# Shaping a minibinder for a bacterial SnoaL-like protein

A methionine sits in a loop of the target, a bacterial SnoaL-like domain-containing protein, its flexible, nonpolar side chain just a few residues from a pair of aspartates. The designs considered here for this mixed surface are helical minibinders of 93 residues.

Target sequence: MSGANQARETIRAFWNVMFQERDPQRAHDELLGATYTQHNPDVPDGKEGFITLFPQMLAALPDFSSEIKRIVVEGDHAVVHHHFRMTADPADLGSACVDIFRFDTDGRIVEHWDVIQPVPAEAANGNTMF

Starting binder: NREELSEEFLKLLADSLRKYVRATKNIDLSDPDDRKKFRKIKKEYKEEFFNLFVDFKKKIDDVDDDDDDDDDFNIAYPIFRIFKRIIFMRDIR

Predicted starting complex, target first:
């Protein structure tokens, strides 16, 4: 399997395990590498930071959801554009998020960045952020 | 106990976010009157959000027995910062 195809498979598995199965322990055990460097300043670093935060965050937000819009892979990095919501309220427009992941040679996630922008009610161009 | 307080706090944060979303869903930022309304709603929500944290901190301090010898990491603090960041991003726009 090509490295790009492996990266896409890992990302889709990560989304499924985290947000459909809601099983961050399994994501930690099966999809993260030996290290996990976190660049989001609101999230504790490392694999320990991941497993300390995400079980409680998902439990507190039972309706948290995310839909992948596109994945772009270059080398050992992937960029994931997705739309997430913290509630099931129809009025919740959610946020656009861009995650960047780096992979080890086994295709496991070892590094993460993100940027987040709330979805506005109206846009100057009349398009969605997706 | 500490775990129960953290769960209650996170539920209150989520409830507060849902109220803010409902209060702002029809705001048209191209309209000057709506911009003023939006600023007022944001100010009120920021006050509510901060007060929830202050109340939570007081409750945690009251049950903290200092048996850990550290600053007592509580996962609610990173989650609180994430909610705060989402609110401020709407302010920066």

Every structure described here, and every gain, loss or lack of change, is estimated by computation rather than measured. All mutations are in the binder, and each mutant is built on and compared with the reference, the best design so far. The first reference is the starting binder, which the model cannot place reliably on the target.

## Mutant 1

Arg81→Glu/Arg85→Leu is expected to hurt binding. The mutations remove two positive charges from the binder's third helix and add a negative one. This may suit an acidic target poorly, but neither design has a dependable placement, so contacts cannot confirm the idea. The reference stays.

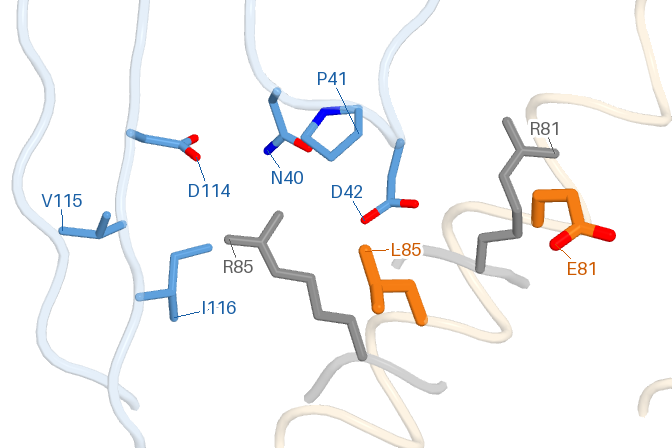
Arg81→Glu/Arg85→Leu, with old side chains in gray, new ones in orange and target residues, including Pro41, Asp42 and Ile116, in blue. The close-ups each come from a single predicted structure, whose polar contacts are dashed; a bond that most other predictions lack is treated as absent in the text.

## Mutant 2

Phe80→Ala/Arg85→Lys/Ile86→Met leaves predicted binding about the same. Binder Lys85 forms a salt bridge with target Asp42, the new methionine lies against target Phe84, Met86 and Ile116, and binder Ala80 makes no lasting contact. These pairings are chemically sensible but bring no net gain, and the mutant is set aside.

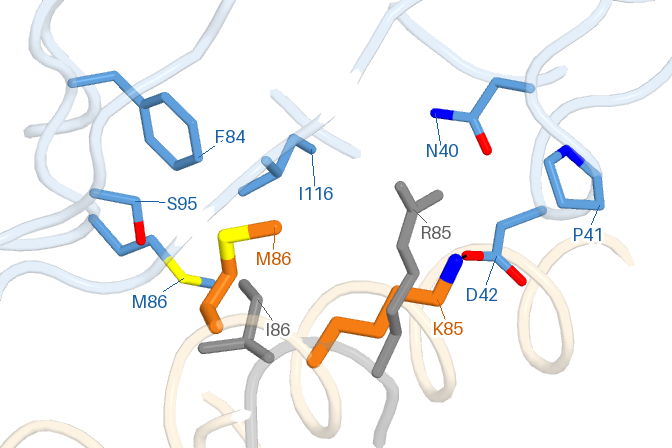
Arg85→Lys/Ile86→Met beside target Asp42, Phe84, Met86 and Ile116.

## Mutant 3

With Arg18→Asn/Phe83→Met, predicted binding is improved. The binder now takes a defined position, its Asn18 grazing target Thr87 from the first helix and its Met83 grazing target Leu61 from the third. Such light contacts suggest that removing a bulky side chain may matter more than any new interaction. This mutant becomes the reference.

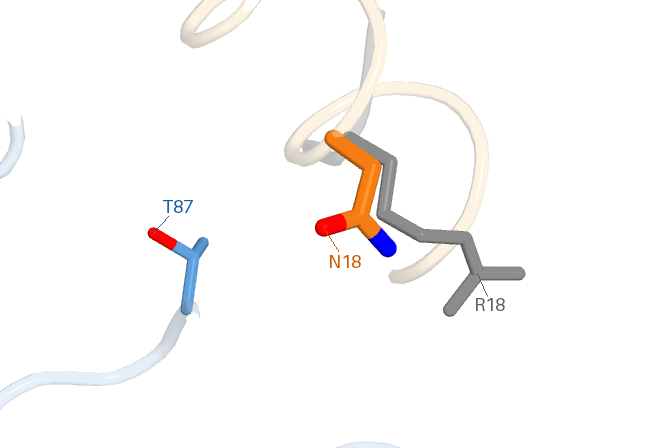
Arg18→Asn near target Thr87, with the old binder laid onto the new pose.

## Mutant 4

Ile75→Leu/Ile79→Leu/Met89→Leu is far less likely to bind, by the model, and is discarded. In the reference, binder Ile75 and Ile79 together cover target Thr52, Leu53, Gln56 and Met57, while binder Met89 meets target Ile116 and Pro118. The mutant has no reliable placement. Since leucine preserves hydrophobicity, side-chain shape probably matters at one or more of these positions.

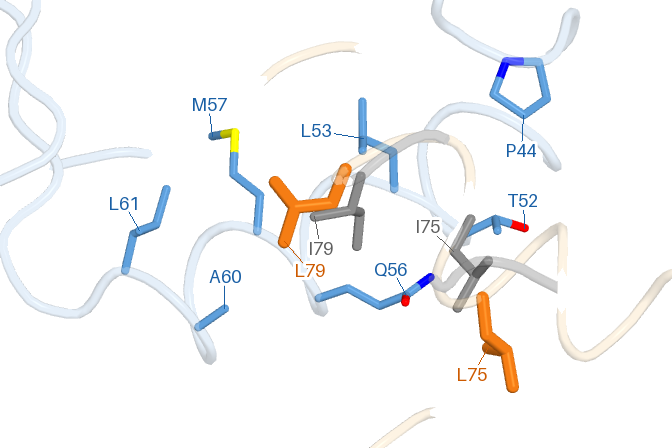
Ile75→Leu/Ile79→Leu with target Thr52, Leu53, Gln56 and Met57.

## Mutant 5

Leu29→Met/Ile87→Gln reduces predicted binding, so the reference stands. Beforehand, binder Leu29 brushes target Ala121 and binder Ile87 rests on target Met86; afterward, the binder's position is uncertain. A polar amide could be a poorer partner for methionine, but the effects of the two mutations cannot be separated.

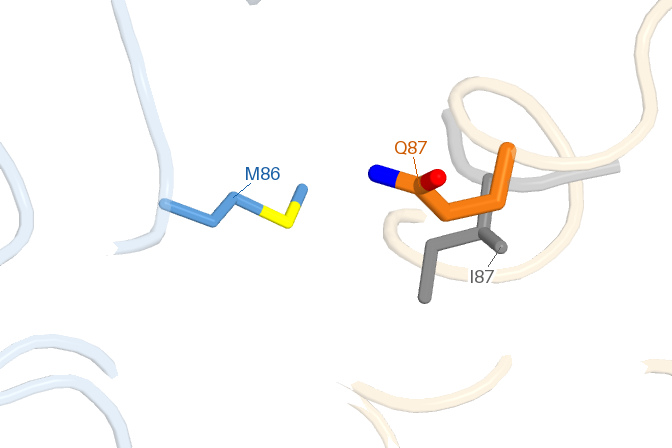
Ile87→Gln next to target Met86.

## Mutant 6

Asn18→Lys/Lys25→Ala/Ile86→Met is expected to help binding. Binder Ile86 contacts target Phe84 and Met86. Its replacement also reaches target Phe64 and Ile116 and makes a backbone hydrogen bond to target Ser95, suggesting that a longer, unbranched chain fits this hydrophobic patch.

Binder Lys18 also sits more fully against target Thr87, although Ala25 retains little of the contact with target Ala91 and binder Met89 leaves target Ile116. No single mutation can take the credit, and all three enter the reference.

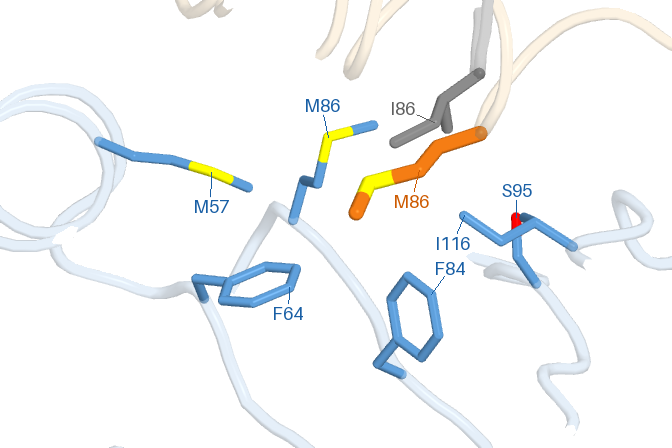
Ile86→Met among target Phe64, Phe84, Met86, Ser95 and Ile116.

## Mutant 7

Lys18→Arg/Met86→Phe/Ile87→Trp is less likely to bind, by the model, and is not kept. Binder Arg18 still meets target Thr87, but Phe86 retains only target Met86 as a partner, and binder Trp87 makes no steady contact. Elsewhere, binder Leu10, Leu29 and Arg81 lose their packing against target Ala60, Glu122 and Asp42, respectively. The rigid rings may be too bulky to let the helix settle.

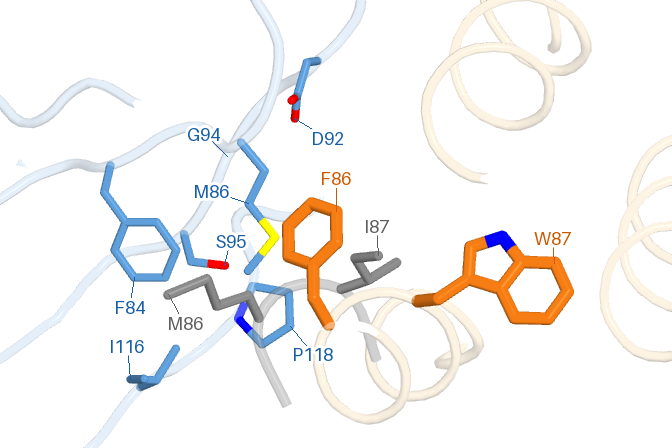
Met86→Phe/Ile87→Trp with target Phe84, Met86, Ile116 and Pro118.

## Mutant 8

Predicted binding is reduced by Val21→Ile/Arg81→Lys/Met83→Phe. Binder Ile21 keeps valine's contacts with target Asp89, Ala91 and Asp92, Lys81 keeps the salt bridge to target Asp42, and Phe83 adds target Leu61. The losses fall on neighbors: binder Ile82, Met86 and Ile87 part from target Met57, Phe64 and Met86, respectively. Extra bulk may be displacing the third helix. The reference is retained.

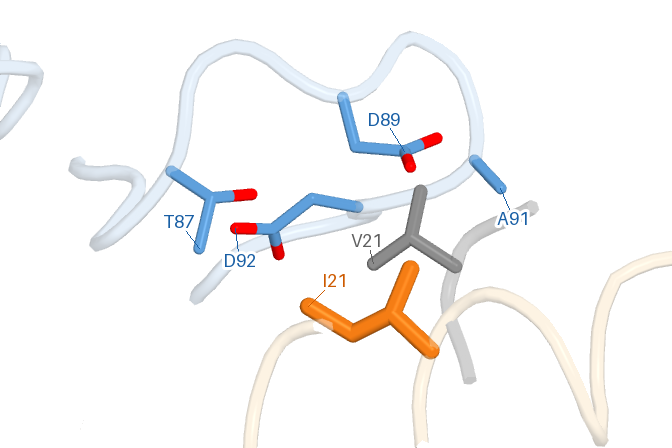
Val21→Ile beside target Asp89, Ala91 and Asp92.

## Mutant 9

Ile79→Glu/Ile82→Arg/Phe88→Tyr is expected to hurt binding severely and is dropped. Both binder isoleucines lie against target Leu53 and Met57 in the reference, whereas binder Phe88 only skims target Pro118. The model finds no convincing arrangement for the mutant, plausibly because burying charges against nonpolar residues is costly.

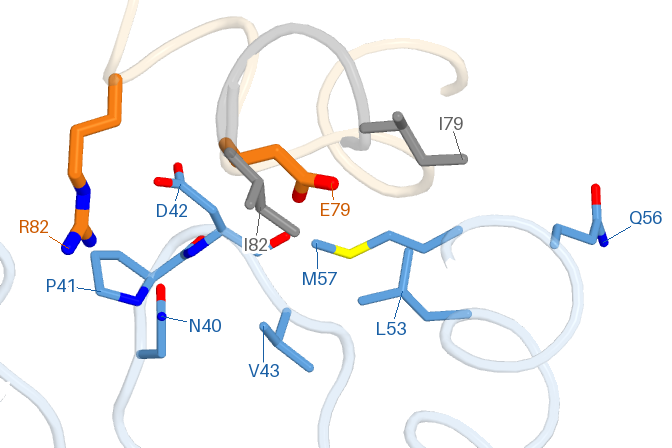
Ile79→Glu/Ile82→Arg near target Asp42, Leu53 and Met57, with the mutant laid onto the reference pose.

## Mutant 10

Arg35→Lys/Tyr77→His/Pro78→Ser improves predicted binding. In the binder's second helix, Arg35 only just reaches target Glu122, whereas Lys35 forms a salt bridge with it. Binder position 77 has no steady partner in either design, and Ser78 adds target Pro44 to light contacts with target Asp42 and Leu53. The charge pair may contribute, as may removing a proline from a helix. All three mutations are carried forward.

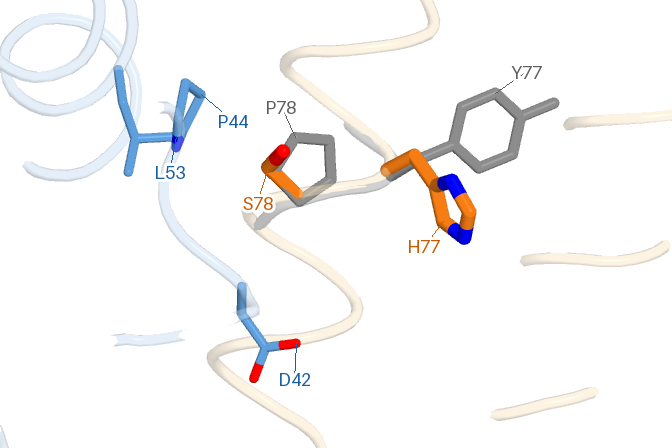
Tyr77→His/Pro78→Ser with target Asp42, Pro44 and Leu53.

## Mutant 11

With Leu17→Ile/Met83→Asn/Phe88→Val, predicted binding is greatly reduced. In the reference, binder Leu17 covers target Met86 and Thr87, binder Met83 spans target Leu61 and Met86, and binder Phe88 is peripheral. The mutant cannot be positioned with confidence and is rejected. A short, polar asparagine or a differently branched isoleucine could disturb the nonpolar cluster around the target methionine.

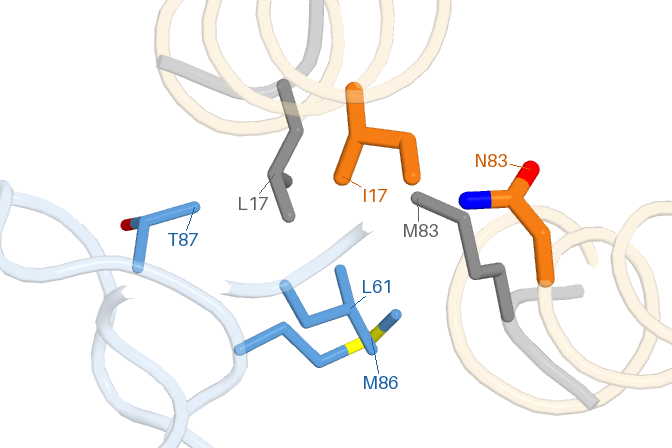
Leu17→Ile/Met83→Asn around target Leu61, Met86 and Thr87.

## Mutant 12

Leu29→Met/Phe53→Asn/Ile82→Leu is more likely to bind, by the model, and becomes the reference. Binder Met29 keeps leucine's contacts with target Ala121 and Glu122, and binder position 53 has no regular partner before or after. Binder Leu82 stays against target Asp42 but gives up target Val43, Leu53 and Met57. The contacts do not explain this gain.

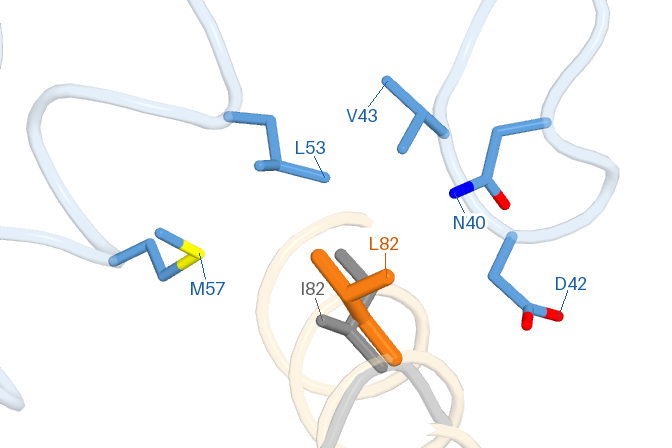
Ile82→Leu with target Asp42, Val43, Leu53 and Met57.

## Mutant 13

Leu10→Thr/Ala25→Glu/Met86→Val sharply reduces predicted binding and is not adopted. Binder Thr10 still meets target Ala60, but Glu25 brings a negative charge close to target Asp89. The shorter binder Val86 loses target Phe64 and the hydrogen bond to target Ser95. Binder Lys18, Phe38 and Arg85 also shed contacts, although Met89 regains target Ile116. Repulsion and incomplete packing are both plausible causes.

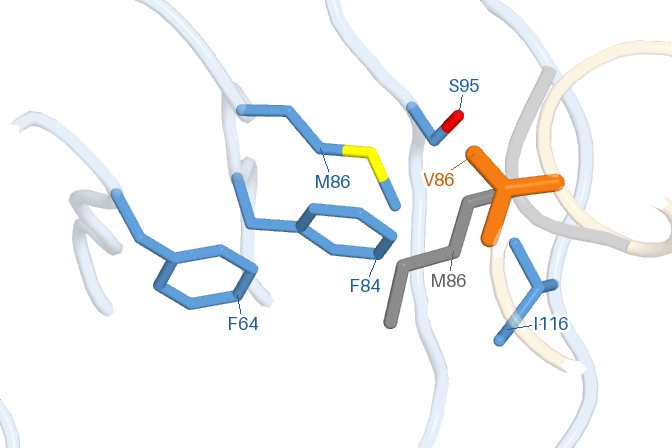
Met86→Val among target Phe64, Phe84, Met86, Ser95 and Ile116.

## Mutant 14

By the model, Arg81→Ser/Met83→Arg/Ile87→Leu is much less likely to bind. The reference pairs binder Arg81 with target Asp42 and sets binder Met83 and Ile87 against target Met86. The mutant has no settled position, perhaps because it removes a charge from an acidic partner while adding one beside a nonpolar residue. It is discarded.

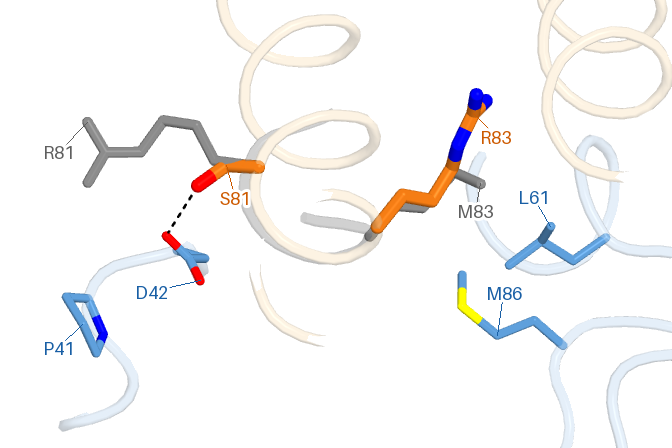
Arg81→Ser/Met83→Arg with target Pro41, Asp42, Leu61 and Met86.

## Mutant 15

Predicted binding is essentially unchanged by Phe38→Tyr/Arg81→Lys/Ile87→Gln, and the reference stays. Binder Tyr38 and Gln87 preserve the contacts with target Ala121 and Met86, respectively, while Lys81 touches target Asp42 without the salt bridge. Binder Met83 gains target Leu61, as binder Lys18 and Met86 lose target Thr87 and Ile116. In this combination, a polar residue at binder position 87 appears tolerable.

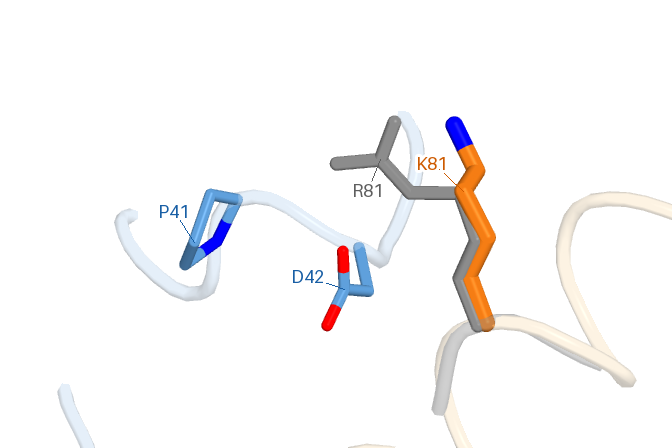
Arg81→Lys beside target Pro41 and Asp42.

## Mutant 16

Lys57→Gly/Ile87→Gln is expected to hurt binding greatly and is set aside. In the reference, binder Ile87 lies on target Met86 and binder Lys57 has no consistent partner; the mutant lacks a reliable placement altogether. Because mutant 15 tolerates the same glutamine, glycine may be destabilizing the second helix. However, the glutamine also appears in mutant 5, so it may carry a cost that depends on context.

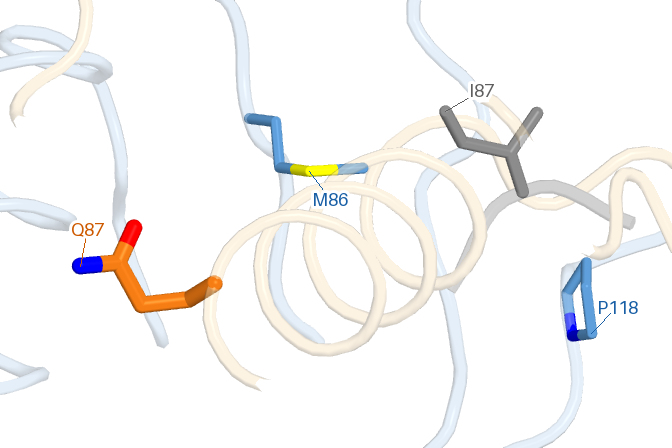
Ile87→Gln near target Met86 and Pro118, with the mutant laid onto the reference pose.

## Mutant 17

Ala14→Arg/Arg22→Leu/Ile75→Leu strongly reduces predicted binding. Binder Leu75 retains target Thr52, Leu53 and Gln56 as partners. Binder Arg14 brushes target Ala59 and Ala60 instead of Ala60 and Leu61, and binder Leu22 loses arginine's faint contact with target Asp89. Binder Lys18 and Met86 lose target Thr87 and Ile116, but that also happens in the neutral mutant 15, so the size of the drop is unexplained. The reference holds.

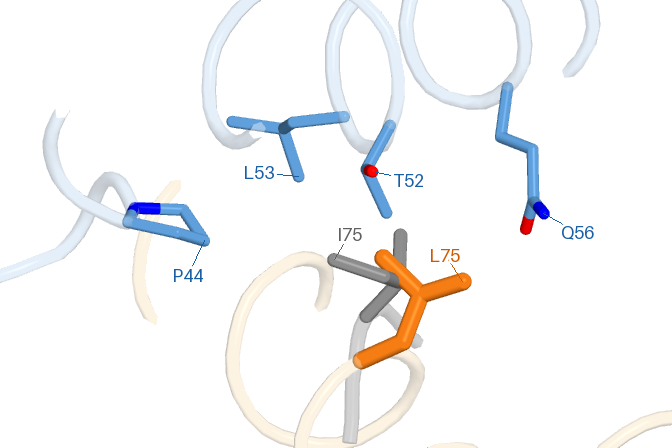
Ile75→Leu with target Thr52, Leu53 and Gln56.

## Mutant 18

Glu8→Asp/Arg81→Lys is expected neither to help nor to hurt, and is not carried forward. Binder position 8 makes no steady contact with either side chain. Binder Lys81 remains against target Asp42 but loses the salt bridge, which seems dispensable here, perhaps because binder Arg85 pairs with the same aspartate in the reference.

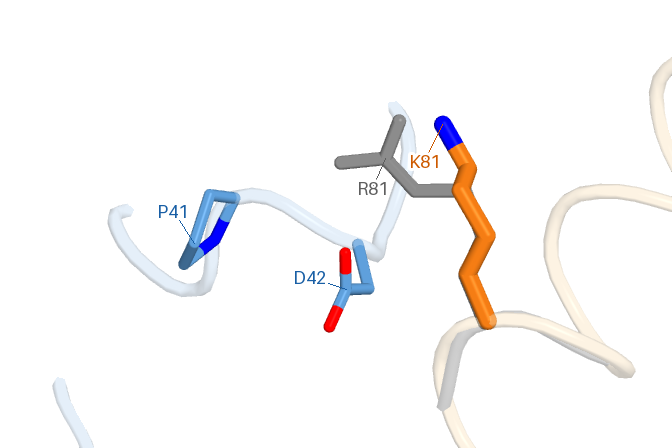
Arg81→Lys with target Pro41 and Asp42.

## Mutant 19

Leu10→Trp/Ser78→Val/Leu82→Asn is far less likely to bind, by the model. In the reference, binder Leu10 meets target Ala60, and binder Ser78 and Leu82 lie by target Asp42. No dependable placement survives. Crowding by tryptophan, valine's modest helix propensity or the loss of leucine's nonpolar surface could each contribute. The mutant is dropped.

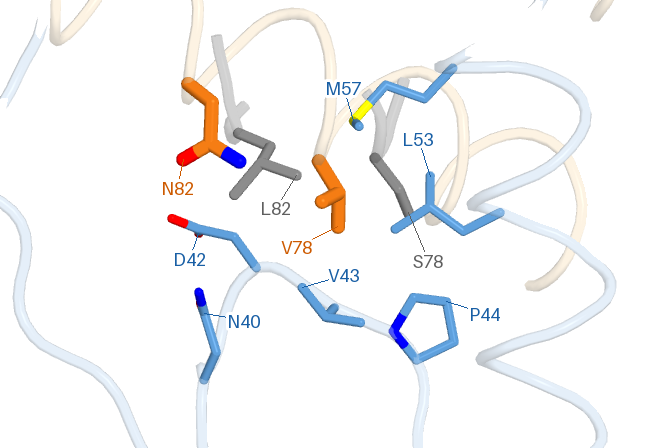
Ser78→Val/Leu82→Asn near target Asp42, Pro44, Leu53 and Met57.

## The final design and what the target wants

The best design is mutant 12, which builds on mutants 3, 6 and 10. Its modelled interface is confident, and its predicted binding is far better than that of the starting binder.

Final binder: NREELSEEFLKLLADSLKKYVRATANIDMSDPDDKKKFRKIKKEYKEEFFNLNVDFKKKIDDVDDDDDDDDDFNIAHSIFRLMKRMIFMRDIR

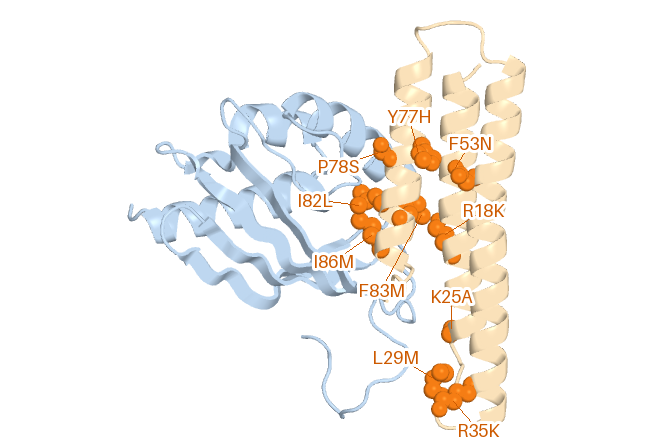
The final complex, with the target in pale blue, the binder in pale orange and side chains that differ from the start as orange spheres.

Every mutant combines several changes, so preferences at single positions are inferences. The predictions favor a largely nonpolar third helix, with a flexible methionine at binder position 86 reaching target Phe64, Phe84, Met86 and Ile116. Binder Leu17, Met83 and Ile87 complete the cluster around target Met86, while binder Ile75 and Ile79 cover the helical surface around target Leu53 and Gln56.

Around this core, the predictions favor positive charges opposite acidic residues: binder Arg81 and Arg85 at target Asp42, with lysine acceptable at 81, and binder Lys35 at target Glu122. Binder Lys18 and the nonpolar Leu10, Val21, Met29, Phe38, Leu82 and Met89 supply further packing.

Designs are predicted to fare worse when they include charged or polar residues at binder positions 79, 82 or 83, aromatic rings at 83, 86 or 87, valine at 86, an acid facing target Asp89, or glycine in the second helix. Even conservative exchanges deserve care, since both mutants containing Ile75→Leu show large predicted losses.